# Mutating a nanobody against the protein O67189

The target, UniProt O67189: METTIFQFQKTFFTKPPKERVFVLHGEEQYLIRTFLSKLKEKYGENYTVLWGDEISEEEFYTALSETSIFGGSKEKAVVIYNFGDFLKKLGRKKKEKERLIKVLRNVKSNYVFIVYDAKLQKQELSSEPLKSVASFGGIVVANRLSKERIKQLVLKKFKEKGINVENDALEYLLQLTGYNLMELKLEVEKLIDYASEKKILTLDEVKRVAFSVSENVNVFEFVDLLLLKDYEKALKVLDSLISFGIHPLQIMKILSSYALKLYTLKRLEEKGEDLNKAMESVGIKNNFLKMKFKSYLKANSKEDLKNLILSLQRIDAFSKLYFQDTVQLLRDFLTSRLEREVVKNTSHGG

The starting nanobody, numbered sequentially: QLQLVETGGGLVKPGGSLRLSCVVSGFTFSSYEMAWVRQAPGKELEWVSYISDSGGETYYEDSVKGRFTISTDNAKNTLYLQMSSLKPEDTAVYYCAREDFDWDFTAYFDHWGQGTQVTVSS

Backbone model:
Amino acid sequence: METTIFQFQKTFFTKPPKERVFVLHGEEQYLIRTFLSKLKEKYGENYTVLWGDEISEEEFYTALSETSIFGGSKEKAVVIYNFGDFLKKLGRKKKEKERLIKVLRNVKSNYVFIVYDAKLQKQELSSEPLKSVASFGGIVVANRLSKERIKQLVLKKFKEKGINVENDALEYLLQLTGYNLMELKLEVEKLIDYASEKKILTLDEVKRVAFSVSENVNVFEFVDLLLLKDYEKALKVLDSLISFGIHPLQIMKILSSYALKLYTLKRLEEKGEDLNKAMESVGIKNNFLKMKFKSYLKANSKEDLKNLILSLQRIDAFSKLYFQDTVQLLRDFLTSRLEREVVKNTSHGG
Amino acid sequence: QLQLVETGGGLVKPGGSLRLSCVVSGFTFSSYEMAWVRQAPGKELEWVSYISDSGGETYYEDSVKGRFTISTDNAKNTLYLQMSSLKPEDTAVYYCAREDFDWDFTAYFDHWGQGTQVTVSS
Repeated sequence: METTIFQFQKTFFTKPPKERVFVLHGEEQYLIRTFLSKLKEKYGENYTVLWGDEISEEEFYTALSETSIFGGSKEKAVVIYNFGDFLKKLGRKKKEKERLIKVLRNVKSNYVFIVYDAKLQKQELSSEPLKSVASFGGIVVANRLSKERIKQLVLKKFKEKGINVENDALEYLLQLTGYNLMELKLEVEKLIDYASEKKILTLDEVKRVAFSVSENVNVFEFVDLLLLKDYEKALKVLDSLISFGIHPLQIMKILSSYALKLYTLKRLEEKGEDLNKAMESVGIKNNFLKMKFKSYLKANSKEDLKNLILSLQRIDAFSKLYFQDTVQLLRDFLTSRLEREVVKNTSHGG
Repeated sequence: QLQLVETGGGLVKPGGSLRLSCVVSGFTFSSYEMAWVRQAPGKELEWVSYISDSGGETYYEDSVKGRFTISTDNAKNTLYLQMSSLKPEDTAVYYCAREDFDWDFTAYFDHWGQGTQVTVSS
């Protein structure tokens, strides 16, 4: 079957399909992440992640076919990242591709989700093994949402909470976040808490709340503390974010986006570009954000930002490669940075 | 006064064609994803076709793929289902439905038409 992630999610959690193997791909990766988060919640300990670039052929086939009558739940959700890299390890051997297709076709007790980090082209979907998966399983696409649909989603959320948002306040919020679903979700939830008694949001209030530190934990507070090198407070905020159910991949996306923008700004500054113009060129138009980014630029050298980007890339890769929890990798990163600051201060005598 | 009104159902011979129409009022359907859903006698509701609100991407249940075409006319606020090569198995009440999703991106049909009967028999 071929369907959207919205149609698939509607049926999968209420009346599961007979198919057992699914390919997830698309431009709107946050929708895939949201689906996988719900899947992990449903399956708990029976939720398994495989990294196609690290796992052996025999381990891969064992994970797909494993059923335990005596080990608790009868079915597992098996999520496969980097499946393209696994296919490269098999090489061009026709016999090994035929074995893979046979194993995938014969999955009976588990659900298997092959996750791609981009939208696949028709040529890729028409090639084996994905052509066969389309026949006995499903292809699920997460398409980019239109700006108008994102606006309507935000309006509906405010309306559900009985909050009247001024049109210029709404347009400001959408522009501030660049219509990014993850950032919008965080900012809207903060604004809802702010307006829970007043039931009205004006432009000035949105500018202030998107600016002000809330007693509620949010991802931007974590990113701010990290970029200003307050690693001790950043660790505390990270723990709070996780306890409130913020997905660590959301944290990684925001942090990576900010690090890349800051690195770009450093390059433009070296070329002599006006900083305000440079900030607008990378989508930073709000005066509050410009002020925050100026502070981040002051706190971080170009080399600091390069090393941060490399560290975030390693965290993302290790999370996928070694089945390690992204939260623990982030904690280890921050702990290592904090320990270096302690050693540095002790060595210099203060 | 949100309304979805299906028309164009009827009796048709196997191999024949029909065009269903869904006229919407009370909202601009170009801001929403729209679907055709059917229910055969004694059967559960079955998703038939889906059209996205952006880019006009279309999706079809395997049993109708290549035979049915979903389309829109935004100027008329009308959703269409062009059905060809009709089979007795296509006999059902066909509903036009508006899809929405919640803040956590769980999709649901929030509004339905009254349906139009399609009967395929010789």

Every structure and binding outcome here is computed, and none is measured.

## L2V and D104E

Problem: The binder's framework Leu2 has no steady target contact, while Asp104, in its CDR3 loop, forms a salt bridge with target Lys185 and a backbone hydrogen bond to Lys38. Is L2V with D104E favourable for binding?

Solution: It is predicted to be neutral, so the starting design remains the current lead. Glu104 keeps both interactions, suggesting that a longer acid also fits.

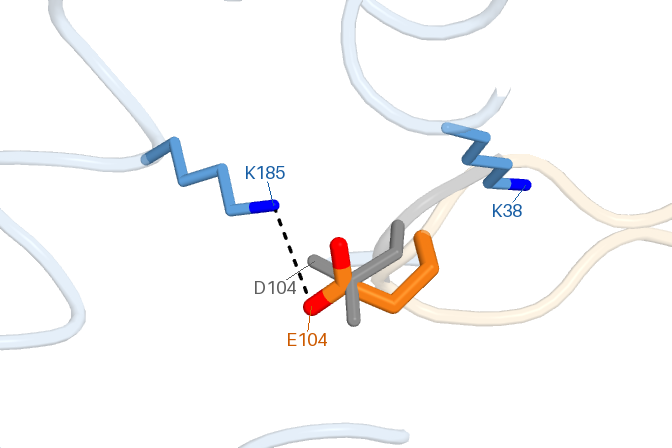
D104E beside target Lys38 and Lys185, with the old side chain gray, the new one orange and target residues blue. In every panel, a dashed line is a polar contact in that particular model; the text goes by what most predictions agree on, which may be fewer bonds.

## E61A and P88S

Problem: Neither Glu61 nor Pro88, both in the binder's framework, steadily touches the target. Would I regret ordering E61A with P88S?

Solution: Not really; predicted binding is about the same, and the lead stays. Ala61 and Ser88 make no lasting contact either, which probably explains the tie.

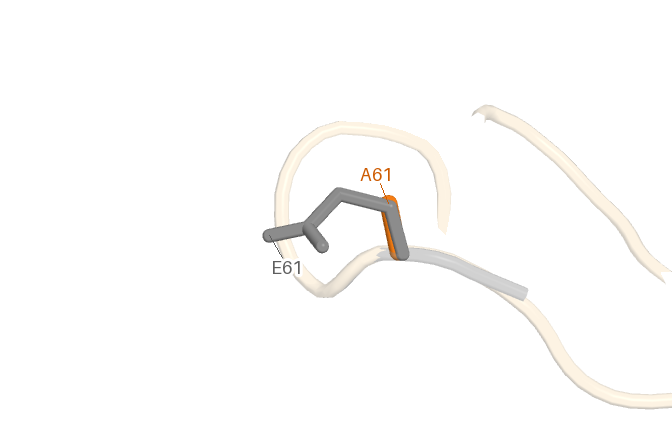
E61A, with no target residue near enough to draw.

## E89D, D100E and D104E

Problem: Binder Glu89 lies outside the interface, while in CDR3 Asp100 pairs with target Lys156, and Asp104 with target Lys185 and Lys38. Do E89D, D100E and D104E weaken or strengthen the association?

Solution: They do neither in the model, and are dropped. Glu100 reaches target Arg149 as well as Lys156. Glu104 keeps target Lys185 but loses Lys38 and approaches the like-charged Glu189, so gains and losses may cancel.

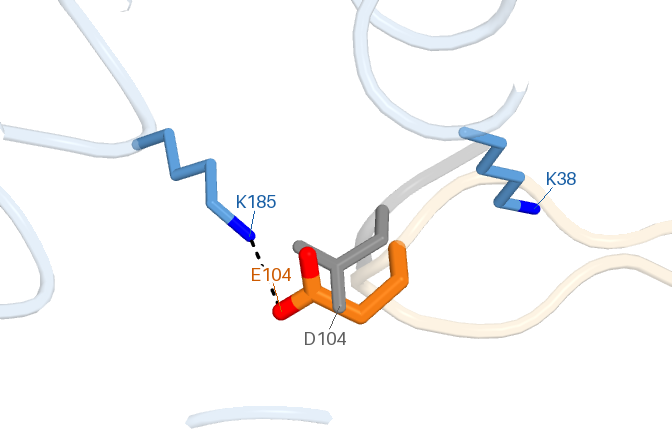
D104E with target Lys38 and Lys185.

## E44G, A75V and T106E

Problem: In the framework, Glu44 pairs with target Lys15 and Ala75 has no partner. In CDR3, Thr106 hydrogen-bonds to target Lys38. Is the E44G, A75V and T106E variant worse than the current lead?

Solution: No, it is predicted to be equivalent, and the lead stands. Glu106 rests against Lys38 and forms a salt bridge with it, perhaps offsetting the bridge that Gly44 cannot make.

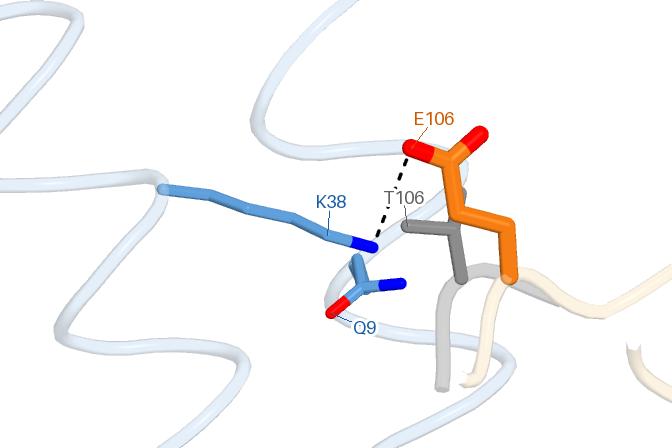
T106E with target Gln9 and Lys38.

## E99K, W103E and F105I

Problem: In CDR3, Glu99 pairs with target Lys10. Trp103 lies against target Leu153, Val154, Lys157, Lys185 and Val188, and hydrogen-bonds to Glu189. Phe105 nestles among target Tyr30, Leu31, Leu153 and Leu181, its backbone bonding to Gln9. Do E99K, W103E and F105I give the target a stronger partner?

Solution: No, the prediction is a far weaker one, and the variant is discarded. It cannot be placed reliably on the target, so its contacts are unknown. Removing two aromatic rings from largely hydrophobic helical surfaces and putting a positive charge near Lys10 could all hurt, but their effects cannot be separated.

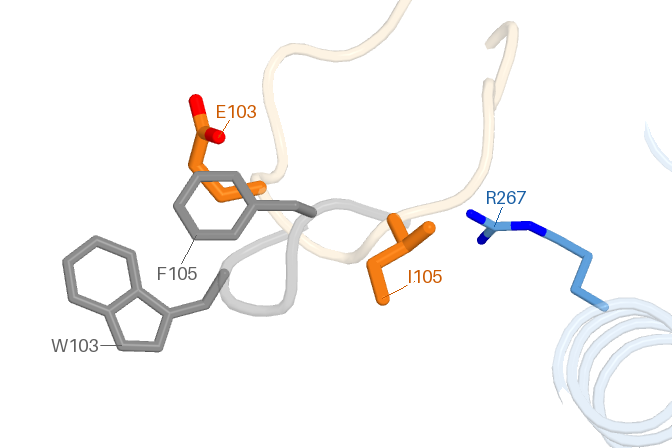
F105I and W103E with target Arg267, the old binder superimposed on the variant's pose.

## D62R and T72R

Problem: Framework Asp62 touches target Met1, whereas framework Thr72 has no regular contact. Is D62R with T72R a favourable change?

Solution: Yes, it is predicted to be favourable, and it becomes the current lead. Arg62 still touches Met1, and adds a salt bridge to target Glu19 and hydrogen bonds to the backbones of Ser135 and Gly137. Arginine's reach and multiple hydrogen-bond donors suit these oxygens. Arg72 finds no partner, making Arg62 the likelier contributor, though neither mutation is tested alone.

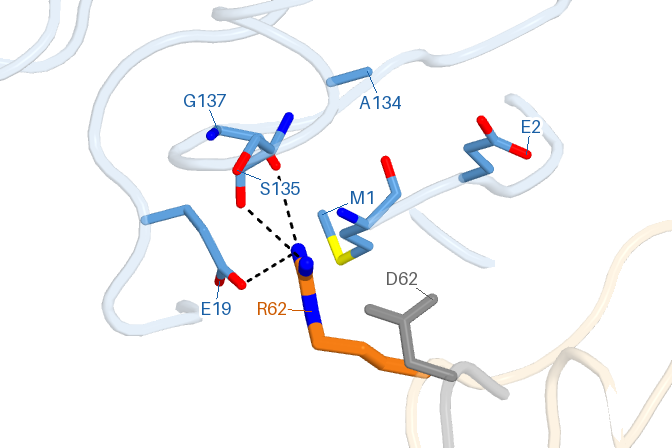
D62R among target Met1, Glu2, Glu19, Ala134, Ser135 and Gly137.

## D104E

Problem: In the current lead, binder Asp104 forms a salt bridge with target Lys185. Would I regret ordering D104E alone?

Solution: Not really; modelled binding is essentially unchanged, and the lead keeps Asp104. Glu104 holds the bridge and adds a backbone hydrogen bond to target Lys38, while binder Phe101 loses one to target Lys156. The two acids appear interchangeable here.

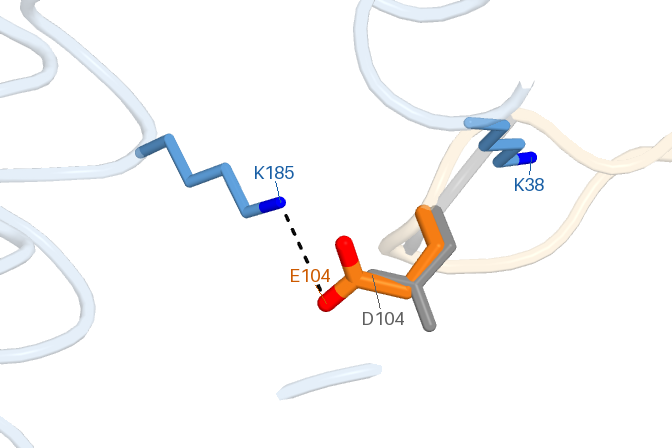
D104E alongside target Lys38 and Lys185.

## D100E, A107S and H111Y

Problem: Within CDR3, Asp100 now pairs with target Arg149 and Lys156, Ala107 leans on target Phe6, and His111 has no steady partner. Do D100E, A107S and H111Y weaken or strengthen the association?

Solution: Neither, by prediction, so the lead is retained. Ser107 stays against Phe6 and hydrogen-bonds to its backbone, but Glu100 keeps only Arg149. One polar interaction may simply replace another.

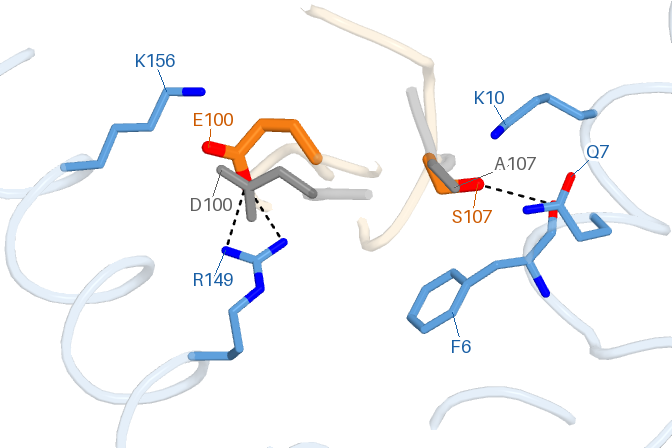
A107S and D100E with target Phe6, Gln7, Lys10, Arg149 and Lys156.

## R62K and D104E

Problem: Binder Arg62 engages target Met1, Glu19, Ser135 and Gly137, and binder Asp104 pairs with target Lys185. Is the R62K and D104E variant worse at binding than the current lead?

Solution: No, it is computed to be equivalent, and is not carried forward. Glu104 bonds to target Lys185 and Lys38 but sits near Glu189. Lys62 merely grazes Ser135, so the contacts do not explain the tie. Positive charge at position 62, or just losing the aspartate, may matter more than arginine's particular bonds.

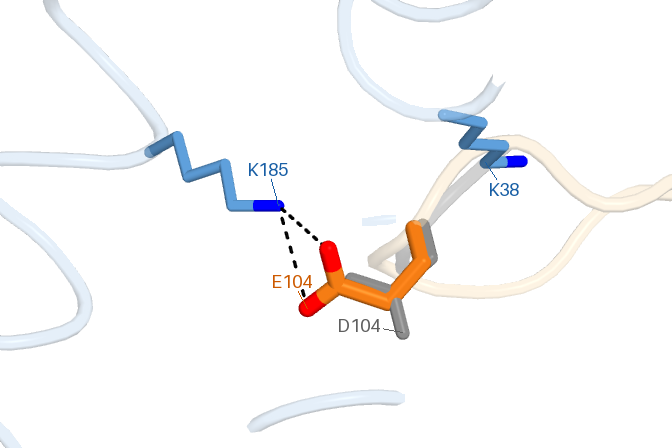
D104E near target Lys38 and Lys185.

## V5Q, K43E and D104E

Problem: Framework Val5 and Lys43 make no lasting target contact, and CDR3 Asp104 bridges to target Lys185. Do V5Q, K43E and D104E give the target a stronger partner?

Solution: Yes, a stronger one is predicted, and all three mutations enter the current lead. Glu104 keeps Lys185 and bonds through its backbone to target Lys38, and binder Glu99 regains its bridge to target Lys10. Those changes also accompany D104E alone, which is neutral. That points toward Gln5 or Glu43, yet neither steadily touches the target, leaving the gain unexplained.

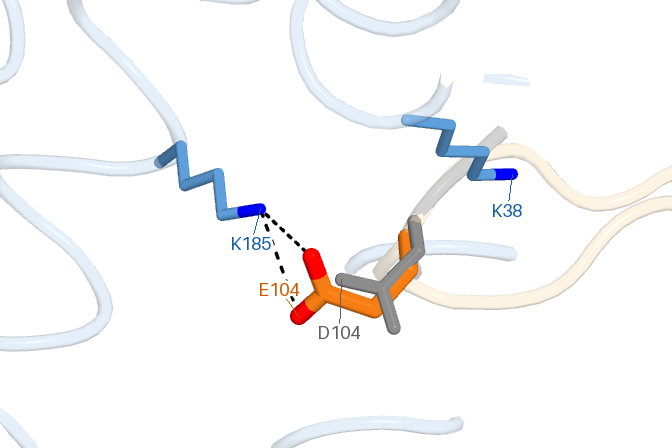
D104E shown with target Lys38 and Lys185.

## S31H

Problem: Ser31, in CDR1, touches target Glu148 and makes a backbone hydrogen bond to Ser146. Is S31H favourable for binding?

Solution: It is neither favourable nor harmful in the model, and Ser31 stays. His31 keeps the Glu148 contact without the Ser146 bond, suggesting that this bond contributes little.

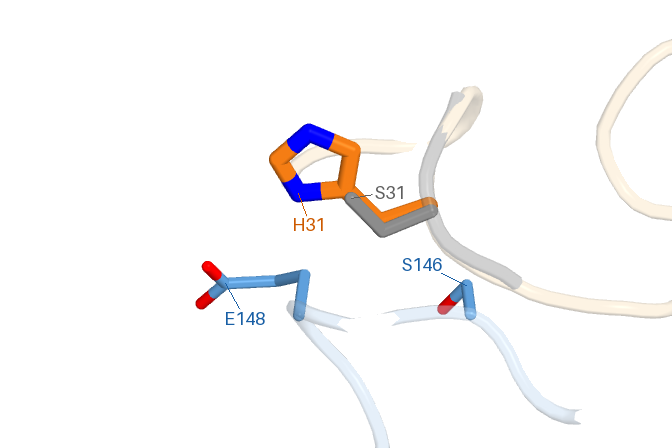
S31H with target Ser146 and Glu148.

## S84D, E89D and D100E

Problem: Framework Ser84 and Glu89 lie outside the interface, while CDR3 Asp100 pairs with target Arg149 and Lys156. Would I regret ordering S84D, E89D and D100E together?

Solution: Probably; predicted binding gets worse, and the lead is kept. Glu100 retains both salt bridges, and neither new aspartate engages the target. Binder Phe105 loses its backbone bond to target Gln9, which might contribute. Since D100E also appears in neutral variants, it cannot be singled out.

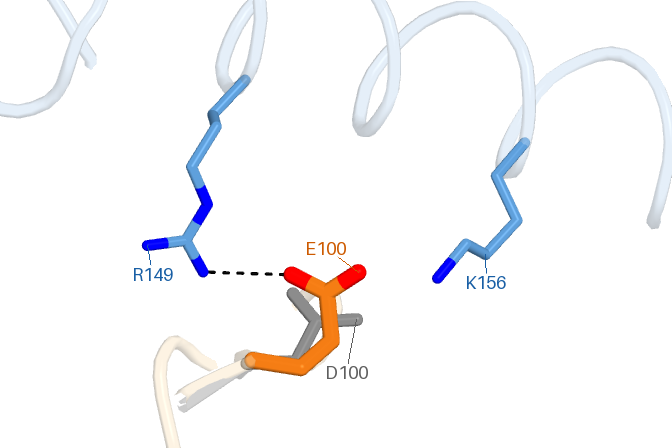
D100E with target Arg149 and Lys156.

## L45R, A75V and S84D

Problem: Leu45, Ala75 and Ser84 are framework residues without steady target contacts. Do L45R, A75V and S84D weaken or strengthen the association?

Solution: They are expected to do neither, and are left behind. The replacements also stay off the target, which may be why the new charges are tolerated.

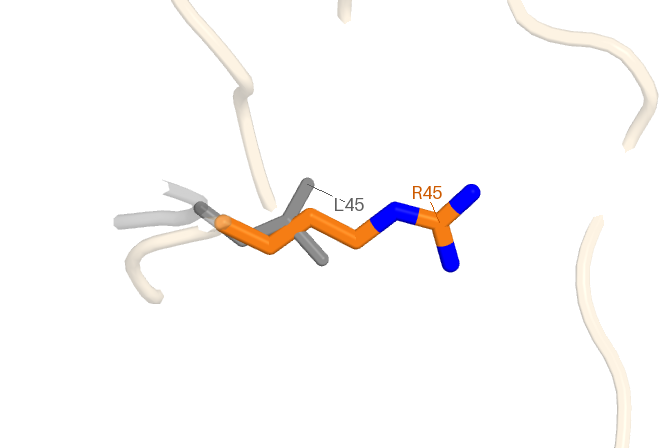
L45R, with no target residue close enough to show.

## L2V and A35S

Problem: Neither framework Leu2 nor CDR1 Ala35 consistently meets the target. Is the L2V and A35S variant worse at binding than the current lead?

Solution: No, it is predicted to be better, and it takes the lead. Val2 and Ser35 have no steady contacts themselves, but binder Phe105 now touches target Phe6, and binder Tyr108 hydrogen-bonds to target Lys156. An indirect adjustment of CDR3 is plausible, though no variant isolates either mutation.

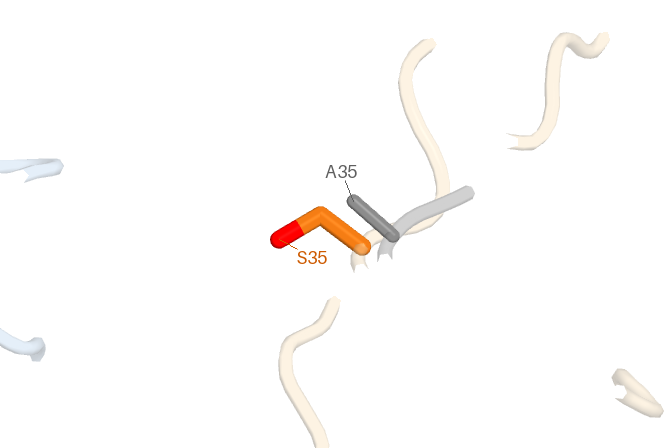
A35S, with no target residue within drawing range.

## What does this target want from a binder?

The best design carries L2V, V5Q, A35S, K43E, D62R, T72R and D104E. Its interface is modelled with confidence, and its predicted binding is far better than the starting nanobody's.

Its sequence: QVQLQETGGGLVKPGGSLRLSCVVSGFTFSSYEMSWVRQAPGEELEWVSYISDSGGETYYERSVKGRFTISRDNAKNTLYLQMSSLKPEDTAVYYCAREDFDWEFTAYFDHWGQGTQVTVSS

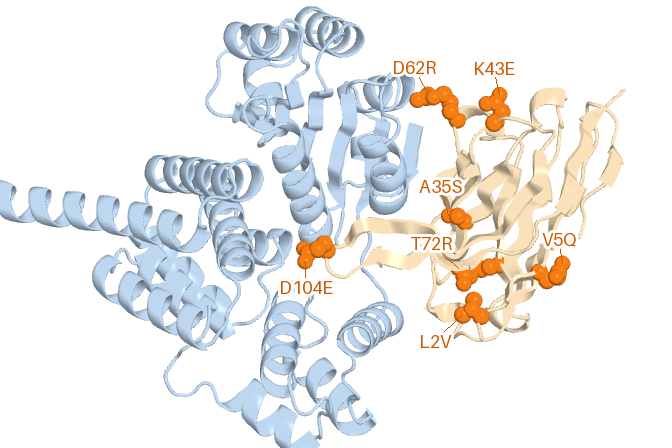
The whole final complex, with the target pale blue, the binder pale orange and side chains that differ from the start as orange spheres.

The predictions favour an aromatic CDR3, with Phe101, Trp103 and Phe105 covering the hydrophobic surface around target Leu153. Acids complement the surrounding lysines: binder Glu99 meets target Lys10, binder Asp100 meets target Lys156, and either aspartate or glutamate at binder position 104 meets target Lys185. Lengthening the acids at 100 and 104 shows no benefit of its own.

In the framework, Trp47, Tyr50 and Tyr59 cover the target's N-terminal stretch, although no variant tests them. The favoured designs have a basic residue at binder position 62, where arginine reaches target Glu19. Some predicted gains come with mutations outside the interface, so contacts alone are an incomplete guide.

Above all, the predictions argue against replacing binder Trp103 and Phe105 while reversing the charge at position 99, the combination with the largest modelled loss.